The starting design was a 63-residue minibinder with two helices, and it had no well-defined way of sitting on its target, a SAM domain-containing protein from the krill Meganyctiphanes norvegica. Every structure and every effect on binding described here was computed rather than measured.

The target, possibly a single domain of the full protein: MSSEGNTDHPTECLFDFLKGIGLHHLGDYFRVLGCTYTKDLKLLEPQELNTIQLVSRRKLEKCIEHVPMQYEAPPPESSLGEYLRWYGLQHLEGFLNTIGVFTVNDIAYLHEEDLCLLRPVPRRRLLAASKQH

The starting binder: SSEDEKMYAQAAKRYVKLRRDIAKIRAKKRSKADEKKLAELKKQLKPAQKILTKYLDKKAEQQ

Round 1 made the mutations D57M and A60S near the end of the binder's second helix, where neither old residue had a reliable partner. The pair was predicted to impair binding. The binder's placement remained uncertain, so contacts offered no explanation. The starting design stayed on as the parent, the best design so far and the base for the next round.

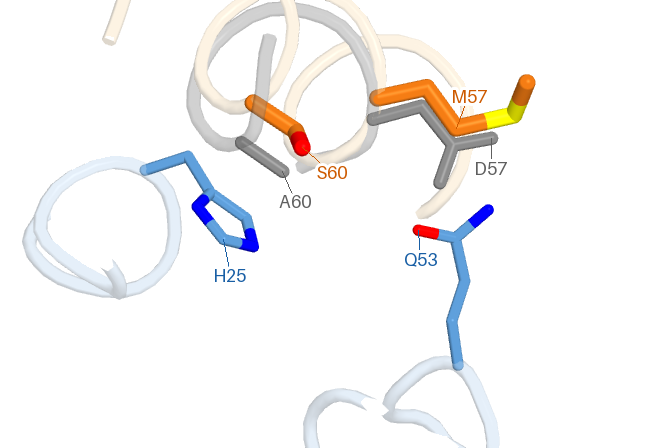
D57M and A60S near target H25 and Q53, with the old binder laid onto the new pose; old side chains are gray, new ones orange and target residues blue. Here and below, any dashes link polar atoms that lie close in one sampled model; the text goes by what most predictions agree on, which may be fewer bonds.

Round 2 combined R26K, a swap of positive side chains in the first helix, with Q63M at the binder's tail. Neither position had contacts that could be trusted. Predicted binding was essentially unchanged, the binder was still unsettled, and the parent was kept.

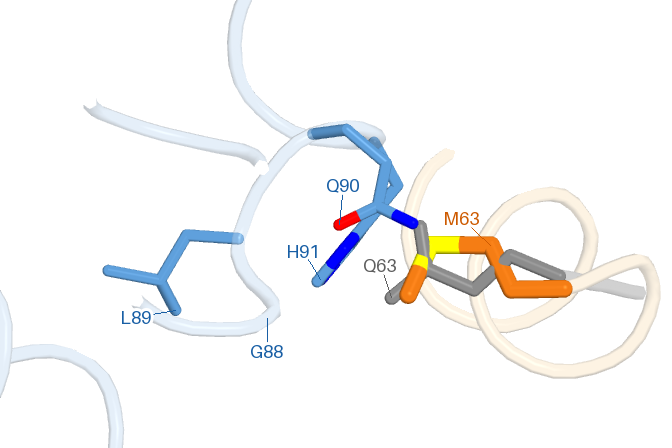
Q63M with target G88, L89, Q90 and H91.

In round 3, Y15A and Q49A trimmed a side chain on each helix of the loosely placed parent, alongside D57M. This variant was expected to be a weaker binder. It found no definite pose, and the loss could not be assigned to any one mutation.

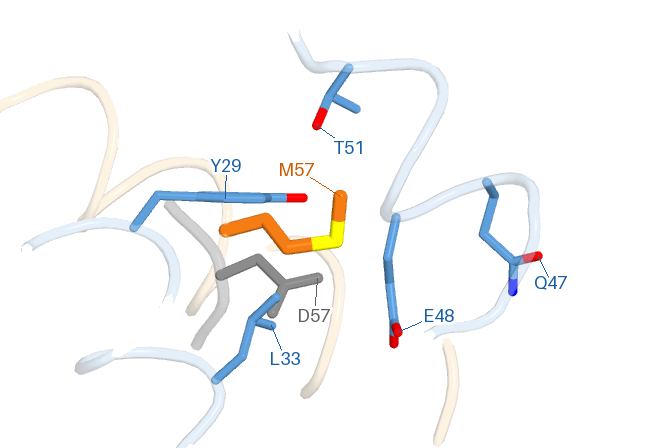
D57M near target Y29, L33, Q47, E48 and T51, with the old binder laid onto the new pose.

Round 4 took an aromatic ring off the first helix with Y15I and added one to the second with L56Y, again at positions without established partners. The exchange was computed to be unfavorable, and no dependable interface emerged.

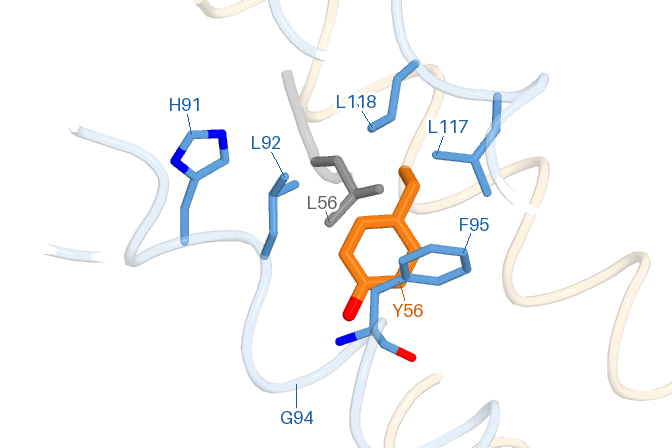
L56Y among target H91, L92, G94, F95, L117 and L118.

Round 5 replaced the same tyrosine with a small branched residue, Y15V, and shortened the terminal side chain with Q63N. Predicted binding was weaker and the pose still unresolved. Every variant lacking Y15 had now lost ground, hinting that the tyrosine was useful, although it was never changed alone.

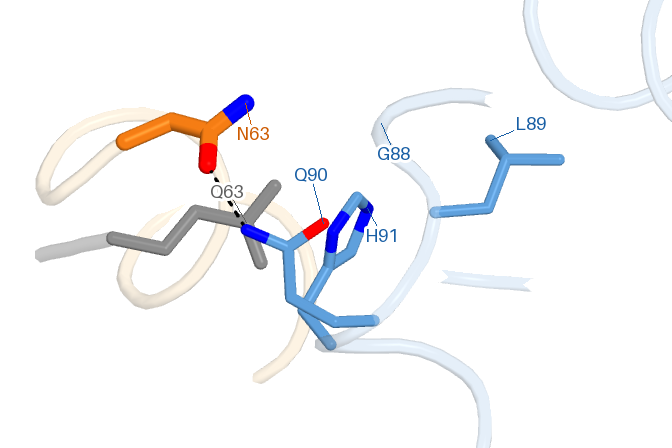
Q63N with target G88, L89, Q90 and H91.

Round 6 tried Y8W and R19K, which preserved aromatic character and positive charge at two first-helix positions with no assigned contacts. Expected affinity stayed about level. The binder was no more clearly placed, and neither mutation was kept.

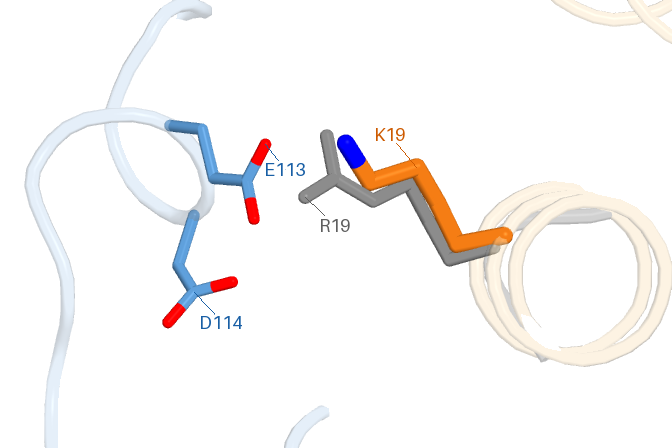
R19K with target E113 and D114.

In round 7, L52F and A60V enlarged two nonpolar residues of the second helix whose partners were unknown. They were expected to reduce affinity. The modelled complex was too uncertain to show whether the extra bulk was the cause.

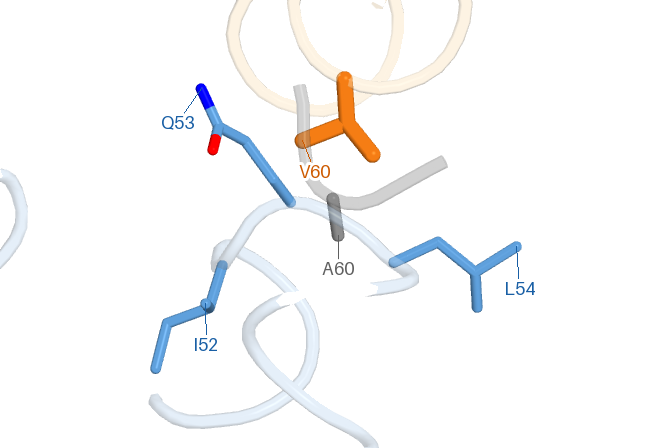
A60V near target I52, Q53 and L54, with the old binder laid onto the new pose.

Round 8, still working from the unsettled starting design, paired Y8S in the first helix with L52Y in the second. The combination was predicted to impair binding, with no trustworthy pose to suggest why.

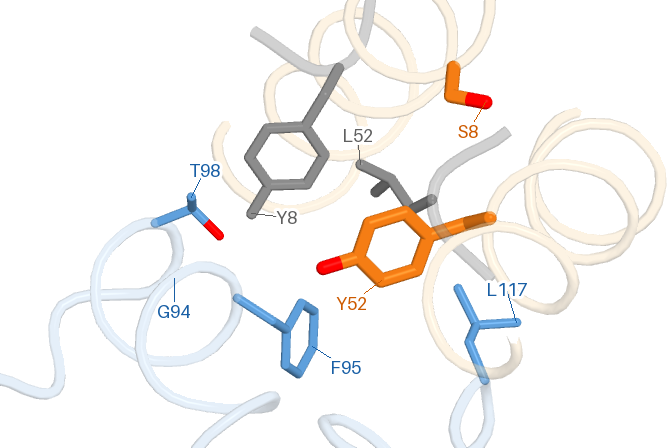
Y8S and L52Y with target G94, F95, T98 and L117.

Round 9 changed three residues without defined contacts near the end of the second helix: D57N removed a negative charge, K59Q removed a positive one, and A60G removed a methyl group. Predicted binding was far stronger, and this design became the parent. The binder now had a clear pose, with its N57 against target R119, its Q59 against target H91, and its G60 just grazing that histidine.

Neutral amides may have suited this polar patch better than the original charges, and glycine may have allowed a closer approach. No single mutation could take the credit, however. Simply removing the charge at position 57 had not been enough in the two variants carrying D57M.

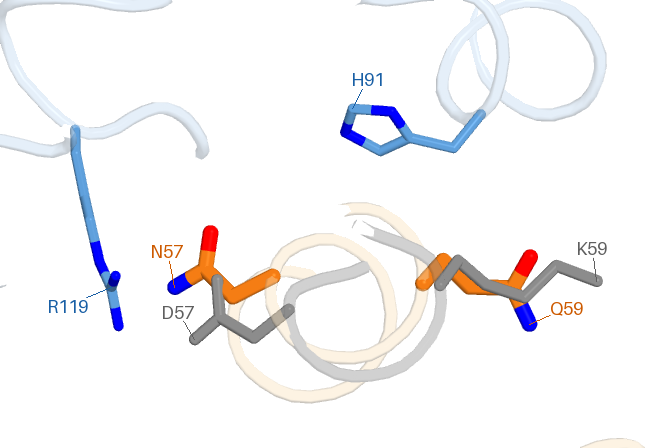
D57N and K59Q with target H91 and R119.

Round 10 tested R26K alone. In the new parent, this first-helix arginine formed a salt bridge with target E113. The mutation was computed to be highly unfavorable, and the binder lost its defined placement. Lysine kept the charge, so the longer reach and broader hydrogen-bonding group of arginine probably mattered. The same swap may have gone unnoticed in round 2 because there was no settled interface to disrupt.

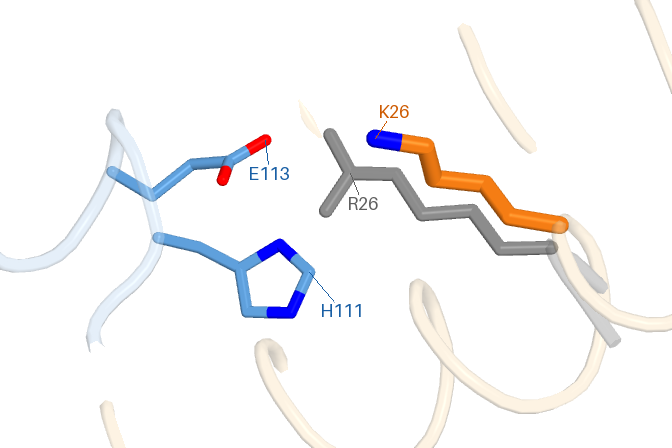
R26K near target H111 and E113, with the variant laid onto the earlier design's pose.

Round 11 introduced I22M, one helical turn from R26, where the isoleucine made no consistent contact with the target. It was predicted to improve binding and was carried forward. M22 rested against target E113, and binder R19 gained a contact with target H111. The longer, more flexible methionine plausibly reached the carbon stem of the glutamate, a reminder that even charged residues offer some nonpolar surface.

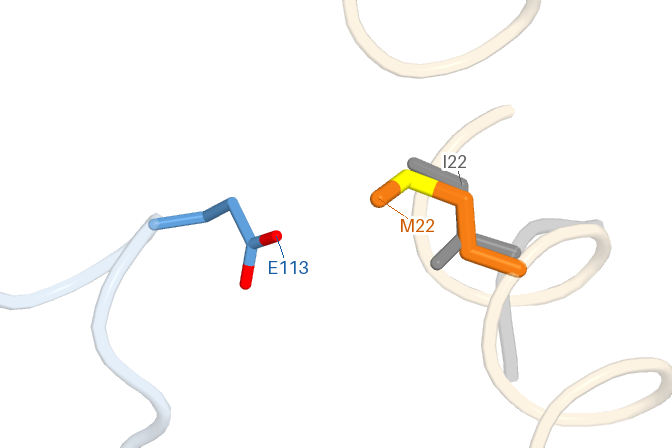
I22M with target E113.

Round 12 brought together R19M, K42R and L56Q. In the parent, R19 lay against target H111 and formed a salt bridge with D114, K42 only brushed target E113, and L56 nestled against target L92 and F95. The variant was expected to be a much weaker binder. Its pose became uncertain, likely because it gave up a charge pair, put a polar amide on a hydrophobic patch, or both.

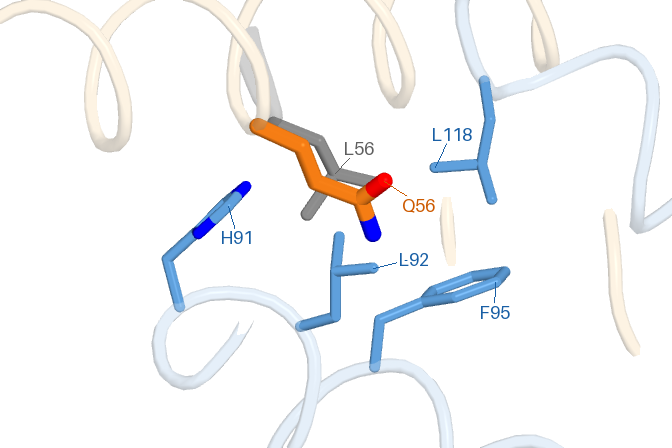
L56Q near target H91, L92, F95 and L118, with the variant laid onto the earlier design's pose.

In round 13, V16G removed a side chain in the middle of the first helix that made only glancing contact with target T98 and I99. Predicted binding was much weaker. G16 still skimmed the same residues, while binder Y8 gained a hydrogen bond to the backbone of target F95 and binder Q63 lost one to target H91. These shifts did not readily explain so large a drop. Glycine may have destabilized the middle of a helix more than it did near a helix end at position 60.

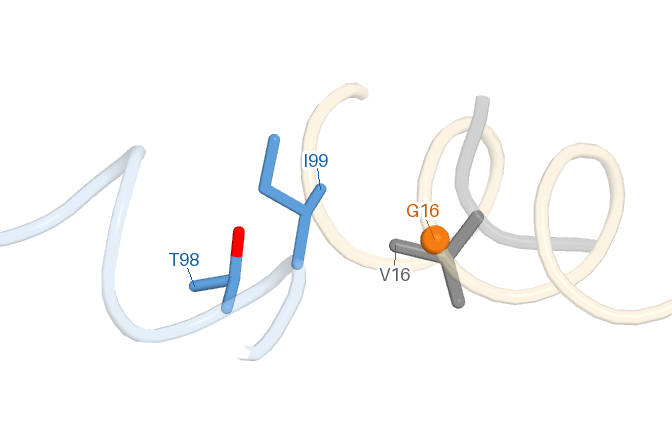
V16G with target T98 and I99.

Round 14 made L56F and Q59L, changing the leucine that sat on target L92 and F95 and the glutamine that leaned on target H91. The pair was expected to reduce affinity sharply, and no reliable pose remained. A rigid ring may have crowded a space that fitted leucine, or the histidine may have favored a polar neighbor. Tyrosine, glutamine and phenylalanine at position 56 had all now appeared in losing variants, though always with other mutations.

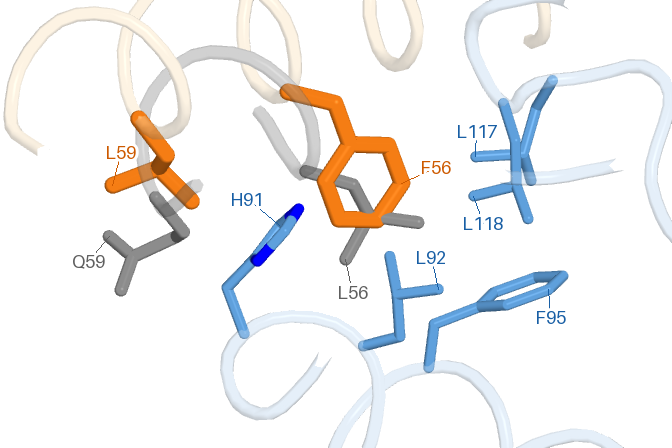
L56F and Q59L with target H91, L92, F95, L117 and L118.

Round 15 combined R26K, Q49E and T53I. Besides the R26 salt bridge to target E113, this involved two second-helix residues: Q49 hydrogen-bonded to the backbone of target E113 and touched L117, while T53 hydrogen-bonded to the backbone of target L117. The set was predicted to impair binding severely, and the binder no longer held a clear position. R26K had done comparable damage alone, so the cost of the others was unknown. In principle both were poor matches, since neither a charged glutamate nor an isoleucine side chain can donate a hydrogen bond.

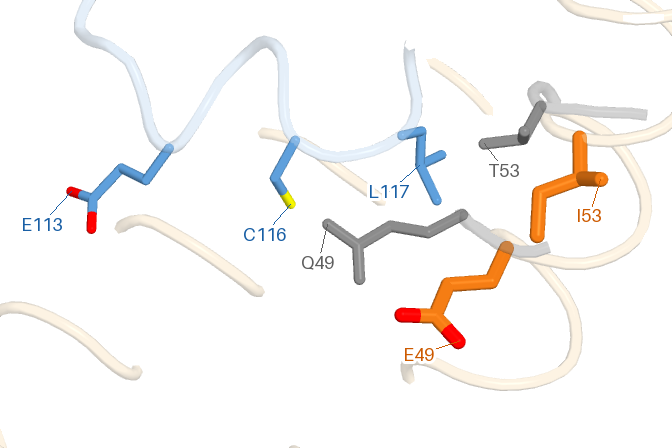
Q49E and T53I with target E113, C116 and L117.

Round 16 made two second-helix side chains smaller, with T53S at the hydrogen bond to the backbone of target L117 and E61D at a salt bridge to target R119. The change was computed to be favorable and gave the next parent. Both interactions survived, and S53 also settled against L117. Dropping the methyl group while keeping the hydroxyl may have let the helix sit closer, although the shorter acid could have contributed too.

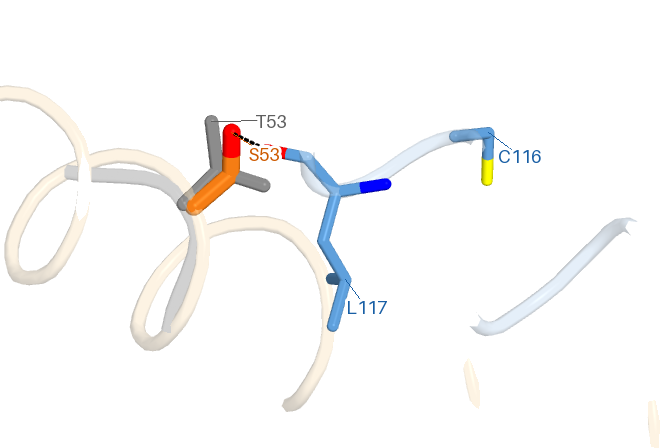
T53S with target C116 and L117.

Round 17 paired A12L in the first helix with L52I in the second. A12 had no lasting contact, whereas L52 rested on target F95. The mutations were expected to enhance affinity, and both were kept. L12 reached target F95 and T98, and I52 touched target L117 as well as F95. Together they probably covered the hydrophobic patch more fully, one from each helix, though their contributions were not separated.

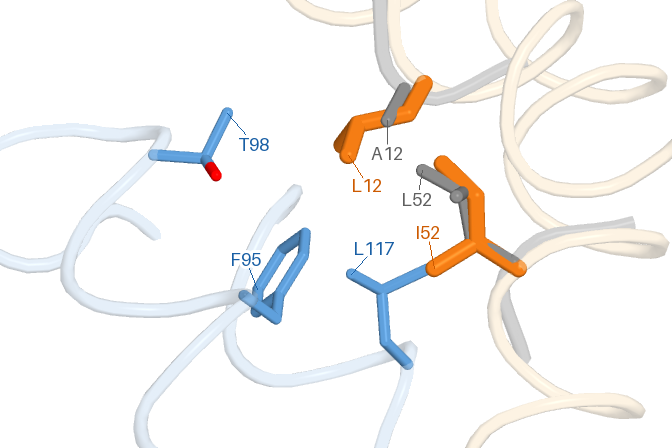
A12L and L52I with target F95, T98 and L117.

The round 17 design was the best overall, carrying A12L, I22M, L52I, T53S, D57N, K59Q, A60G and E61D. It had a well-defined modelled interface and was expected to be a far stronger binder than the starting design.

Its sequence: SSEDEKMYAQALKRYVKLRRDMAKIRAKKRSKADEKKLAELKKQLKPAQKIISKYLNKQGDQQ

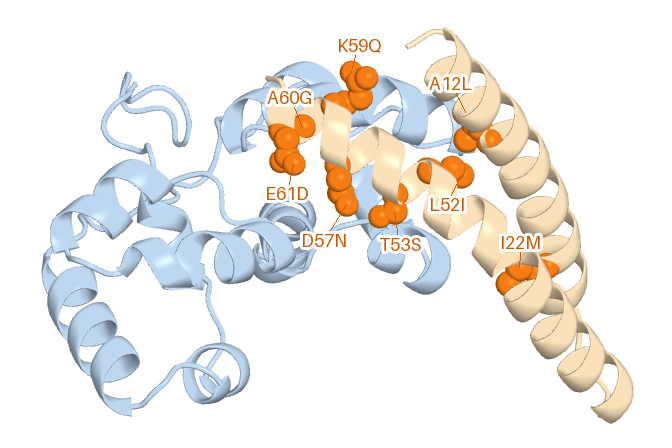
The whole final complex, with the target in pale blue, the binder in pale orange and the side chains that differ from the start as orange spheres.

For this target, the predictions favored a binder that covered the hydrophobic surface formed by target L92, F95, I99 and L117. Aliphatic side chains suited binder positions 12, 52 and 56, as leucine, isoleucine and leucine. Binder Y15 linked that surface to its polar border, lying against target F95, I99 and L117 while hydrogen-bonding to D114 and to the backbone of E113 and D114.

Around this center, the favored side chains matched the local chemistry. On the acidic side, binder R19 and R26 paired with target D114 and E113 respectively, and binder M22 and L45 pressed against E113. Binder Q49 and S53 offered an amide and a small hydroxyl to the target's backbone. At the other end, a neutral N57 and an acidic D61 on the binder met target R119, while binder Q59 and Q63 engaged target H91, with Q63 also hydrogen-bonding to target G88 and Q90.

The clearest things to avoid, according to the predictions, were lysine at binder position 26 and glycine at position 16, each very costly on its own in a settled interface. Evidence from combined mutations also argued against removing Y15, losing the positive charge at 19, placing aromatic rings at 52 or 56, or making 56 polar. What the predictions rewarded, once a pose was established, was modest reshaping that added packing while preserving the salt bridges and hydrogen bonds already there.